The site on this YolD-like family protein from Paenibacillus posed a problem of charge: it was a helical stretch crowded with aspartates and glutamates, with an exposed phenylalanine among them. A binder had to cover that greasy ring without stranding the carboxylates around it. All structures and binding outcomes here came from computational prediction, and none was measured in the lab.

Target sequence: MYAVPKPGKKTKSSRPSRDDFELQELAEKLEEAKESNARLNLTVWRMPEQVQGTIDKLDPGTQRVHIQTRFDGMLKVPFIDILSAERVE

Starting binder: HEKYELVIELIDPDVVVLRIKDKDGNVVAEKIVRGLGLSEKKAERLRRLLRRIRELGQRYIDRHRLSEAELAEVLRRIARWIRRFVRRLKRQ

The predicted pose of the binder on its target:
Amino acid sequence: MYAVPKPGKKTKSSRPSRDDFELQELAEKLEEAKESNARLNLTVWRMPEQVQGTIDKLDPGTQRVHIQTRFDGMLKVPFIDILSAERVE
Amino acid sequence: HEKYELVIELIDPDVVVLRIKDKDGNVVAEKIVRGLGLSEKKAERLRRLLRRIRELGQRYIDRHRLSEAELAEVLRRIARWIRRFVRRLKRQ
């Protein structure tokens, strides 16, 4: 099981704050998608468009999620910057 | 201040019952997840997840002033989490 970072508090004009329950829920979504090789649409803080891809790895050492995209290669995104993840229909 | 208790039970490794109770023990929200179809071994893995979900969910409920509608939504989120986890277990 991926150990989520503790919620950070940066509230002004910054990344939305999430409780550890919300972060653990997100982590479990990503782990399930990784194991099922499901394509996801991810909303990432400060990225103008959603990222679409599959989850290659959740790396606890760097606290980054490795997302394999179709056209832009492998993106390594801080876990805490992932605001939502939904399956592509 | 209002105090709510999150209760999670795994019954006969096929059903999870999720409830929110108020201070008097009244059930103010309930969600039942059925048809899990897990072996005893996989059910034990689910039990470990449920203990963690209960701990995290209880803290979330304690920290926020949630309406009964919002509490019901917490249960729906937990139910989706459980279903995702069970899908993973069955692929193993």

The starting binder faced the site with two helices. Each design was made from the best so far, called the reference, and compared with it. All swaps were in the binder.

## Design 1: Arg59Tyr, Arg88Ser

Arg59 formed a salt bridge with target Asp20, while Arg88 paired with target Glu28 and Glu35 and lay against Glu31 and Glu32. Replacing both was predicted to impair binding. The variant could not be placed reliably, probably because neutral side chains gave up ion pairs at both ends of the site.

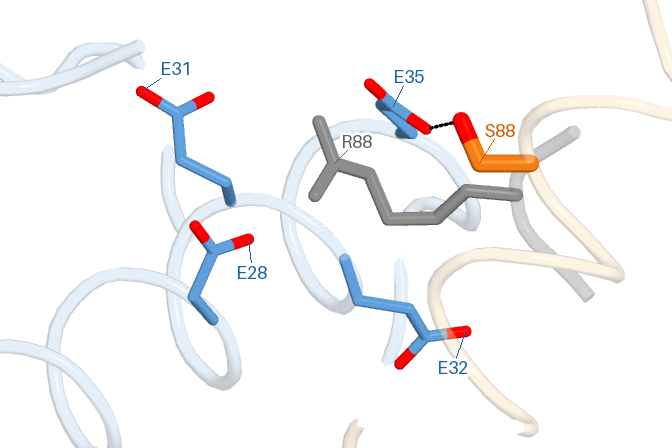
Arg88Ser near target Glu28, Glu31, Glu32 and Glu35, with the old side chain gray, the new one orange and target residues blue. Each close-up shows one of several predicted models, with close polar atoms joined by dashes; the text goes by what most predictions agree on, which may be fewer bonds.

## Design 2: Leu49Met

Leu49, on the first helix, had no consistent contact with the target. With methionine, the modelled interface improved, and this became the reference. Met49 made no consistent contact at this stage either, leaving the gain unexplained.

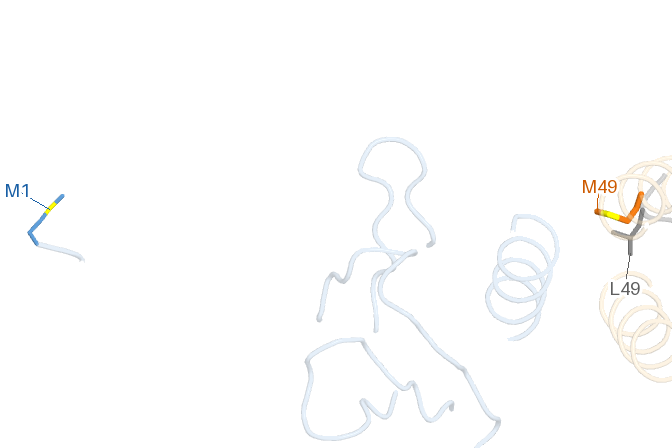
Leu49Met with target Met1.

## Design 3: Ile78Thr, Arg87Ser

On the second helix, Ile78 packed against target Phe21. Binder Arg87 bridged to target Glu32 but also sat near the target's own Arg87. Predicted affinity was lower, and the binding geometry became uncertain. A more polar neighbor for the ring, the missing charge, or both could have been responsible.

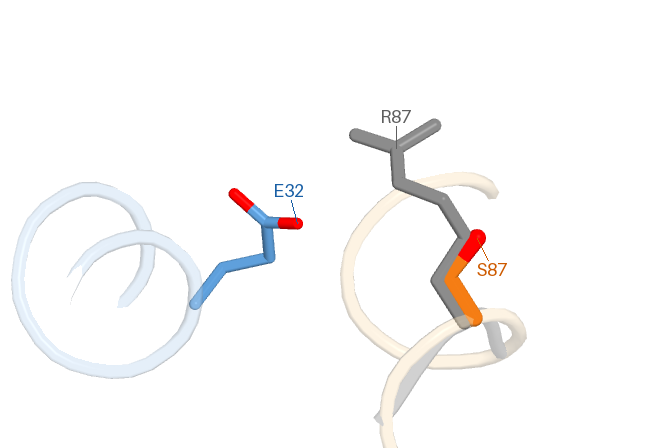
Arg87Ser overlaid on the reference pose, with target Glu32.

## Design 4: Arg87Leu, Arg88Gly, Arg91Met

These arginines ended the second helix. Arg87 and Arg91 paired with target Glu32, Arg91 also touched target Ser36, and Arg88 paired with target Glu28 and Glu35. The result was a large predicted loss, with no dependable pose. Stripping so much positive charge opposite the glutamates was the likely cause, and glycine may also have loosened the helix.

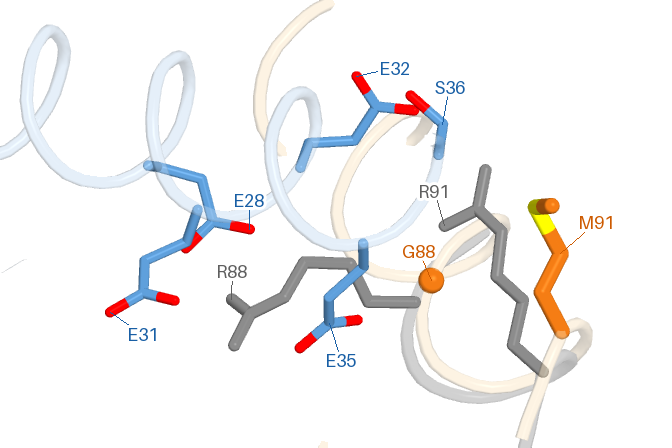
Arg88Gly and Arg91Met overlaid on the reference pose, with target Glu28, Glu31, Glu32, Glu35 and Ser36.

## Design 5: Tyr60His

Tyr60, on the first helix, rested against target Asp19, Phe21 and Glu22. The histidine version was predicted to bind more tightly and became the reference. His60 kept those contacts and added a hydrogen bond to target Asp19, as did binder His64. The smaller ring apparently still covered the patch while putting a donor within reach of the carboxylate.

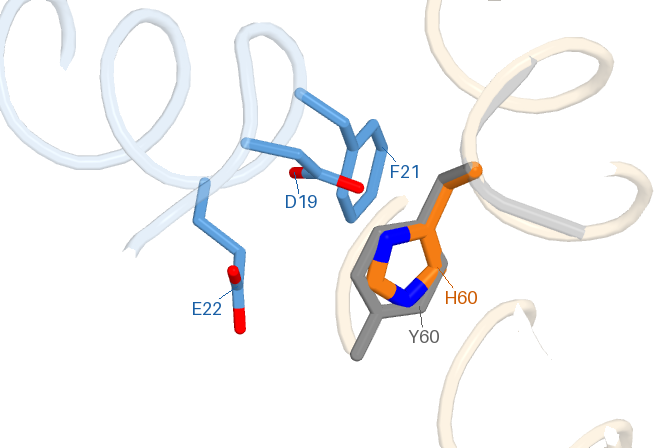
Tyr60His with target Asp19, Phe21 and Glu22.

## Design 6: Leu56Met, Arg77Glu, Arg91Leu

Leu56 lay against target Asp20, Phe21 and Gln24. Arg77 touched target Phe21 and paired with Glu25, and Arg91 now paired with target Glu35 beside Ser36. The modelled interface deteriorated sharply, leaving no trustworthy arrangement. Putting a negative charge opposite target Glu25 was the obvious suspect, although no swap was tested alone.

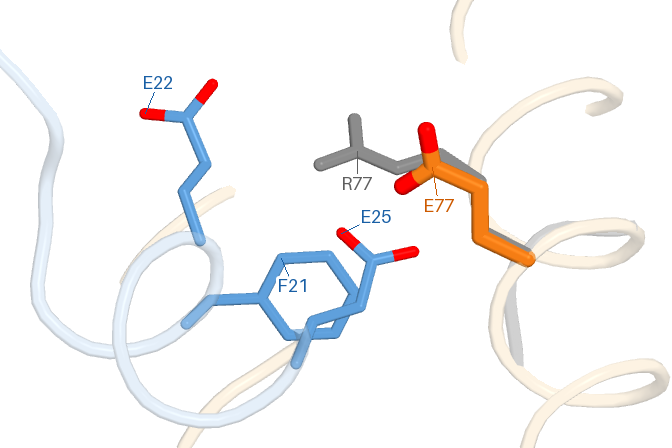
Arg77Glu overlaid on the reference pose, with target Phe21, Glu22 and Glu25.

## Design 7: Ile78Trp

Ile78's only target partner was Phe21. Tryptophan here was predicted to impair binding severely, and the complex could no longer be modelled with confidence. The indole was probably too bulky for the space beside the target's ring.

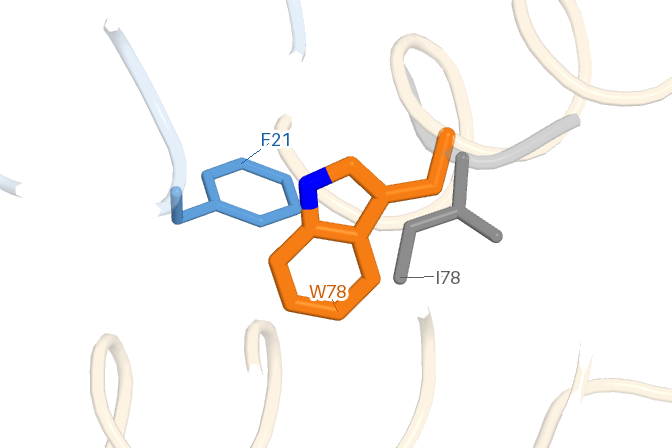
Ile78Trp overlaid on the reference pose, with target Phe21.

## Design 8: Trp81Met, Arg87Lys

Trp81 spread across target Phe21, Gln24, Glu25 and Glu28, and Arg87 paired with target Glu32. Predicted affinity was essentially unchanged, so the reference stayed.

Met81 kept those contacts except Gln24, and Lys87 kept the salt bridge, though close to target Arg87. Binder Arg88 lost its pairing with target Glu35, while binder Arg91 gained a hydrogen bond to that residue's backbone. Preserving a large nonpolar side chain and a positive charge seemed to be enough.

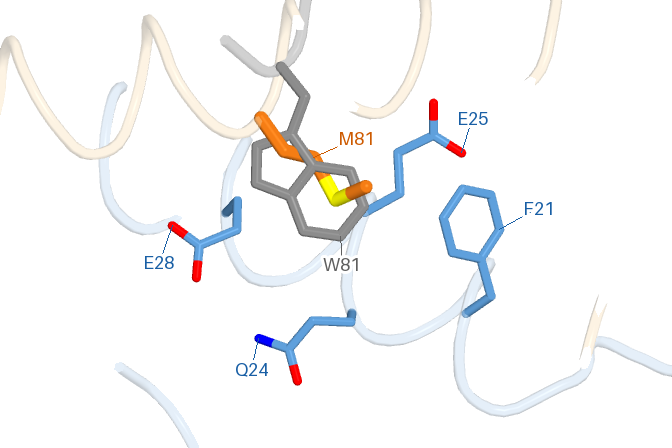
Trp81Met with target Phe21, Gln24, Glu25 and Glu28.

## Design 9: Arg52Glu, Arg65Asn

Arg52, on the first helix, touched target Met1, while Arg65 sat in a loop with no regular target partner. The pair gave a predicted gain and was carried forward. Neither new residue held a contact, so the reason was unclear. Evidently the binder could spare some positive charge away from the acidic patch.

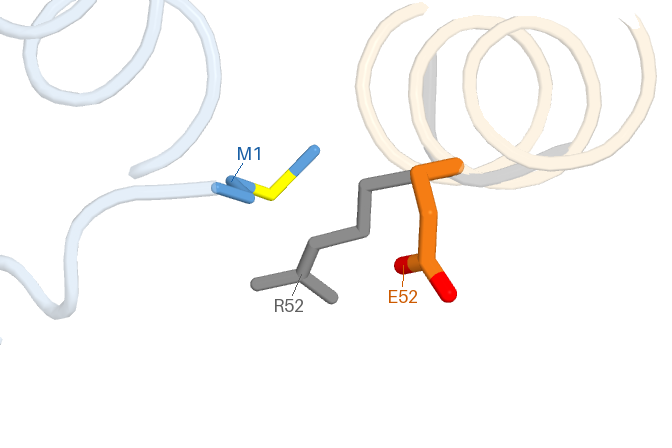
Arg52Glu with target Met1.

## Design 10: Glu52Leu, Ile78Trp

Glu52 had no lasting target contact, and Ile78 still lay against target Phe21. This variant was predicted to bind far more weakly and had no credible pose. Ile78Trp had done similar damage alone, so crowding probably explained it again, and little could be learned about Leu52.

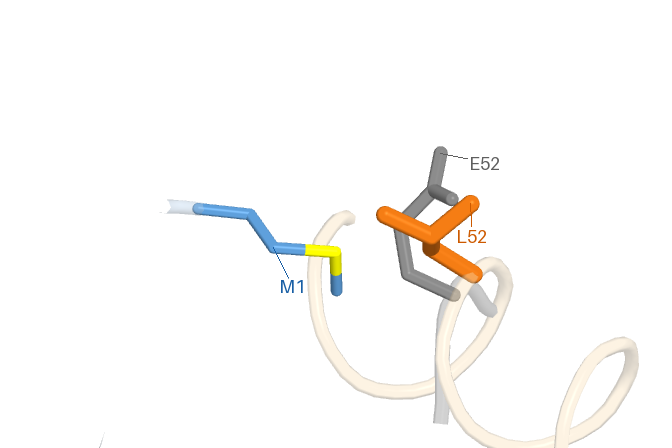
Glu52Leu overlaid on the reference pose, with target Met1.

## Design 11: Glu73Asp, Arg77Lys

Glu73 did not consistently reach the target, whereas Arg77 packed against target Phe21 and Glu25 and formed a salt bridge with the latter. The modelled interface improved, and both swaps entered the reference.

Asp73 stayed clear of the target, and Lys77 kept the packing without the bridge. Binder Arg80 now paired with target Glu25 and touched Glu32, and binder Val74 met target Phe21. Binder Arg84 left target Lys29, while binder Arg87 left both target Glu32 and the like-charged target Arg87. The benefit may have come from this wider rearrangement, which could not be assigned to either swap.

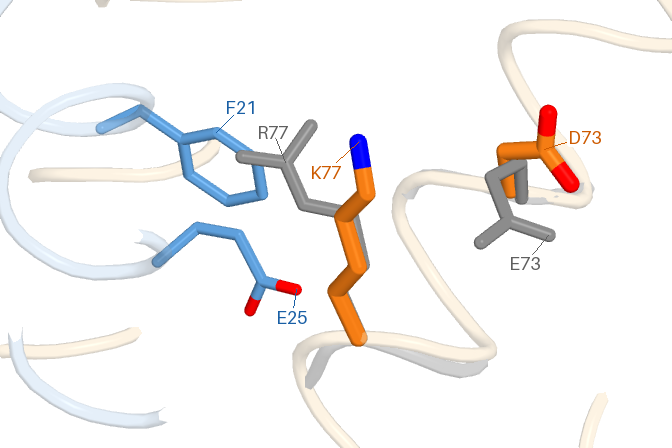
Arg77Lys and Glu73Asp with target Phe21 and Glu25.

## Design 12: Arg80His

Arg80 by now formed salt bridges with both target Glu25 and Glu32. Predicted affinity was much lower with histidine, and no reliable pose emerged. Shorter and mostly uncharged at neutral pH, histidine presumably could not span those carboxylates.

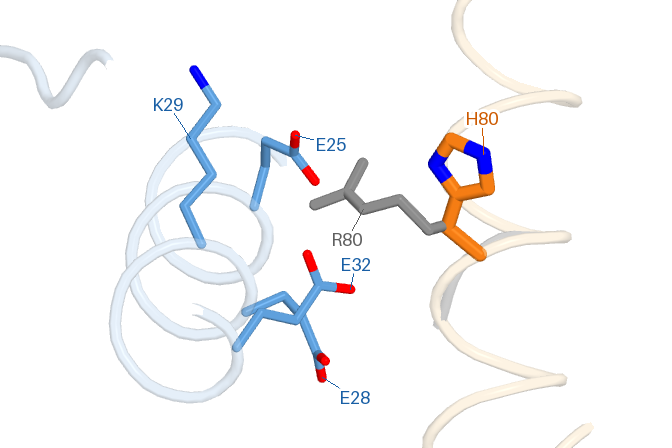
Arg80His overlaid on the reference pose, with target Glu25, Glu28, Lys29 and Glu32.

## Design 13: Lys77Gln, Arg80Glu, Arg87Ile

Lys77 lay against target Phe21 and Glu25, Arg80 linked target Glu25 and Glu32, and Arg87 had shifted to target Glu35. A heavy predicted loss followed, with the binder's placement unresolved. Reversing the charge at position 80, already sensitive to histidine, may have sufficed, though the other swaps removed positive charge too.

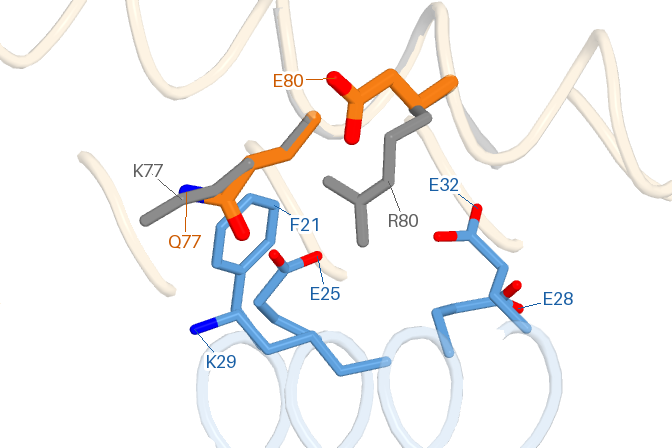
Lys77Gln and Arg80Glu overlaid on the reference pose, with target Phe21, Glu25, Glu28, Lys29 and Glu32.

## Design 14: Ile11Val

Ile11 sat on the first strand, away from the interface. Valine left predicted binding about the same and was not kept. It made no steady target contact either, as expected for a small trim this far out.

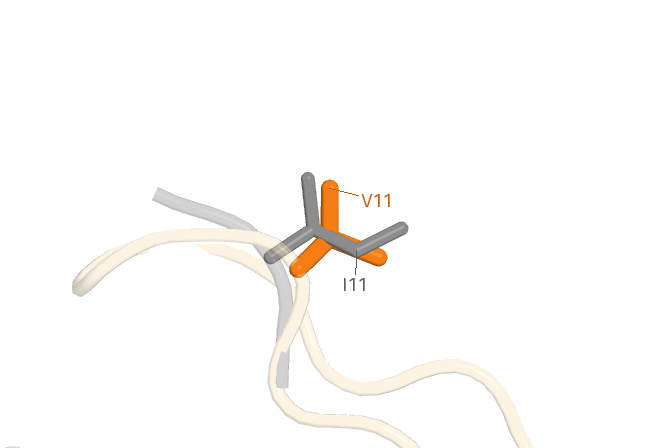
Ile11Val, with no target residue close enough to draw.

## Design 15: Ile11Val, Leu18Ile, Glu55Arg

Ile11 and Leu18 were on strands and Glu55 on the first helix, none in regular contact with the target. Together the swaps were predicted to improve binding, and all were kept. No new side chain held a target contact, so the cause was uncertain. Since Ile11Val alone had been neutral, the gain probably involved at least one of the others.

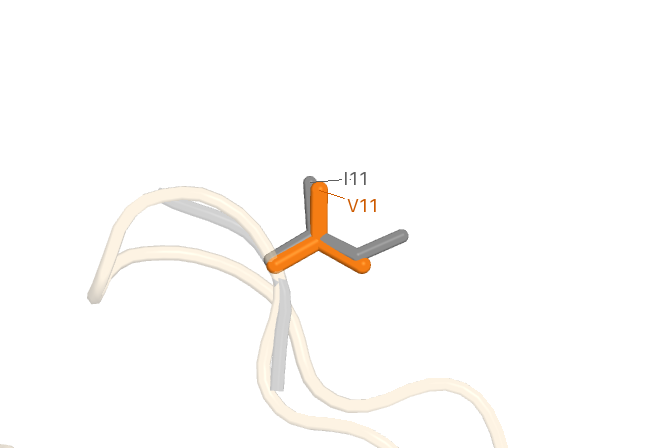
Ile11Val, again with no target residue near enough to show.

## Design 16: Arg84His

Arg84, on the second helix, paired with target Glu28 and Glu35 and touched Glu31. The modelled interface deteriorated greatly.

His84 still hydrogen-bonded to target Glu28 and Glu35 and packed against Glu31, Glu32 and Glu35. However, binder Trp81 lost its hold on target Glu25, binder Arg87 moved from target Glu35 to Glu32, and binder Arg80 came near target Lys29. Hydrogen bonds were apparently a poor substitute for the salt bridges, and the shifted neighbors may have added to the cost.

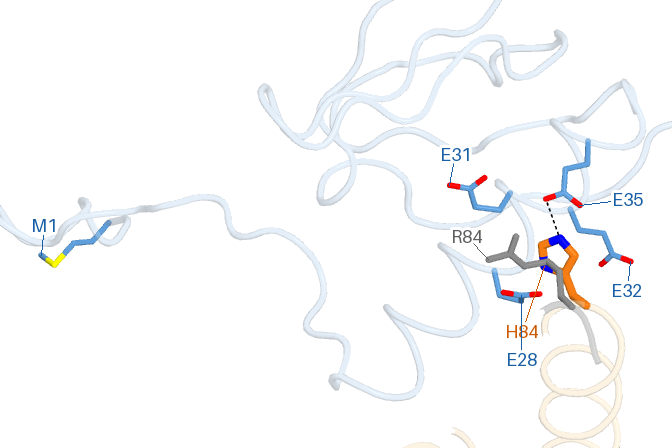
Arg84His with target Met1, Glu28, Glu31, Glu32 and Glu35.

## The best design and what the target wants

Design 15 was the best overall, with a confidently modelled interface and a large predicted gain over the start. It carried Ile11Val, Leu18Ile, Leu49Met, Arg52Glu, Glu55Arg, Tyr60His, Arg65Asn, Glu73Asp and Arg77Lys.

Final binder: HEKYELVIELVDPDVVVIRIKDKDGNVVAEKIVRGLGLSEKKAERLRRMLREIRRLGQRHIDRHNLSEAELADVLRKIARWIRRFVRRLKRQ

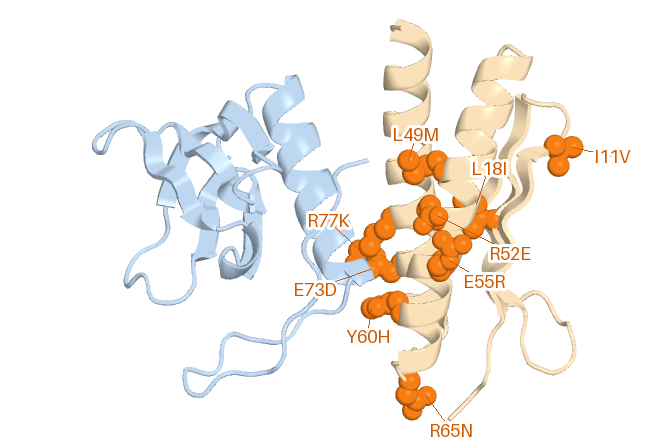
The final complex, with the target pale blue, the binder pale orange and side chains that differ from the start as orange spheres.

The predictions favored long, positively charged side chains facing the target's glutamates. The clearest cases were binder Arg80, between target Glu25 and Glu32, and binder Arg84, between target Glu28 and Glu35. Binder Arg87 and Arg88 also paired with target Glu35, and Arg59 with target Asp20, but these were changed only in combinations. Histidine was favored over tyrosine at binder position 60, where it joined His64 in hydrogen bonding to target Asp19.

Around target Phe21, the models favored close packing from binder Val74, Lys77, Ile78 and Trp81, with methionine tolerated at 81 alongside Lys87. Binder Leu56 covered target Asp20 and Gln24, while Met49 and Ile53 ended up against target Met1. The predictions argued against tryptophan at 78, histidine at 80 or 84, and removing or reversing several of the charges that faced the acidic helix.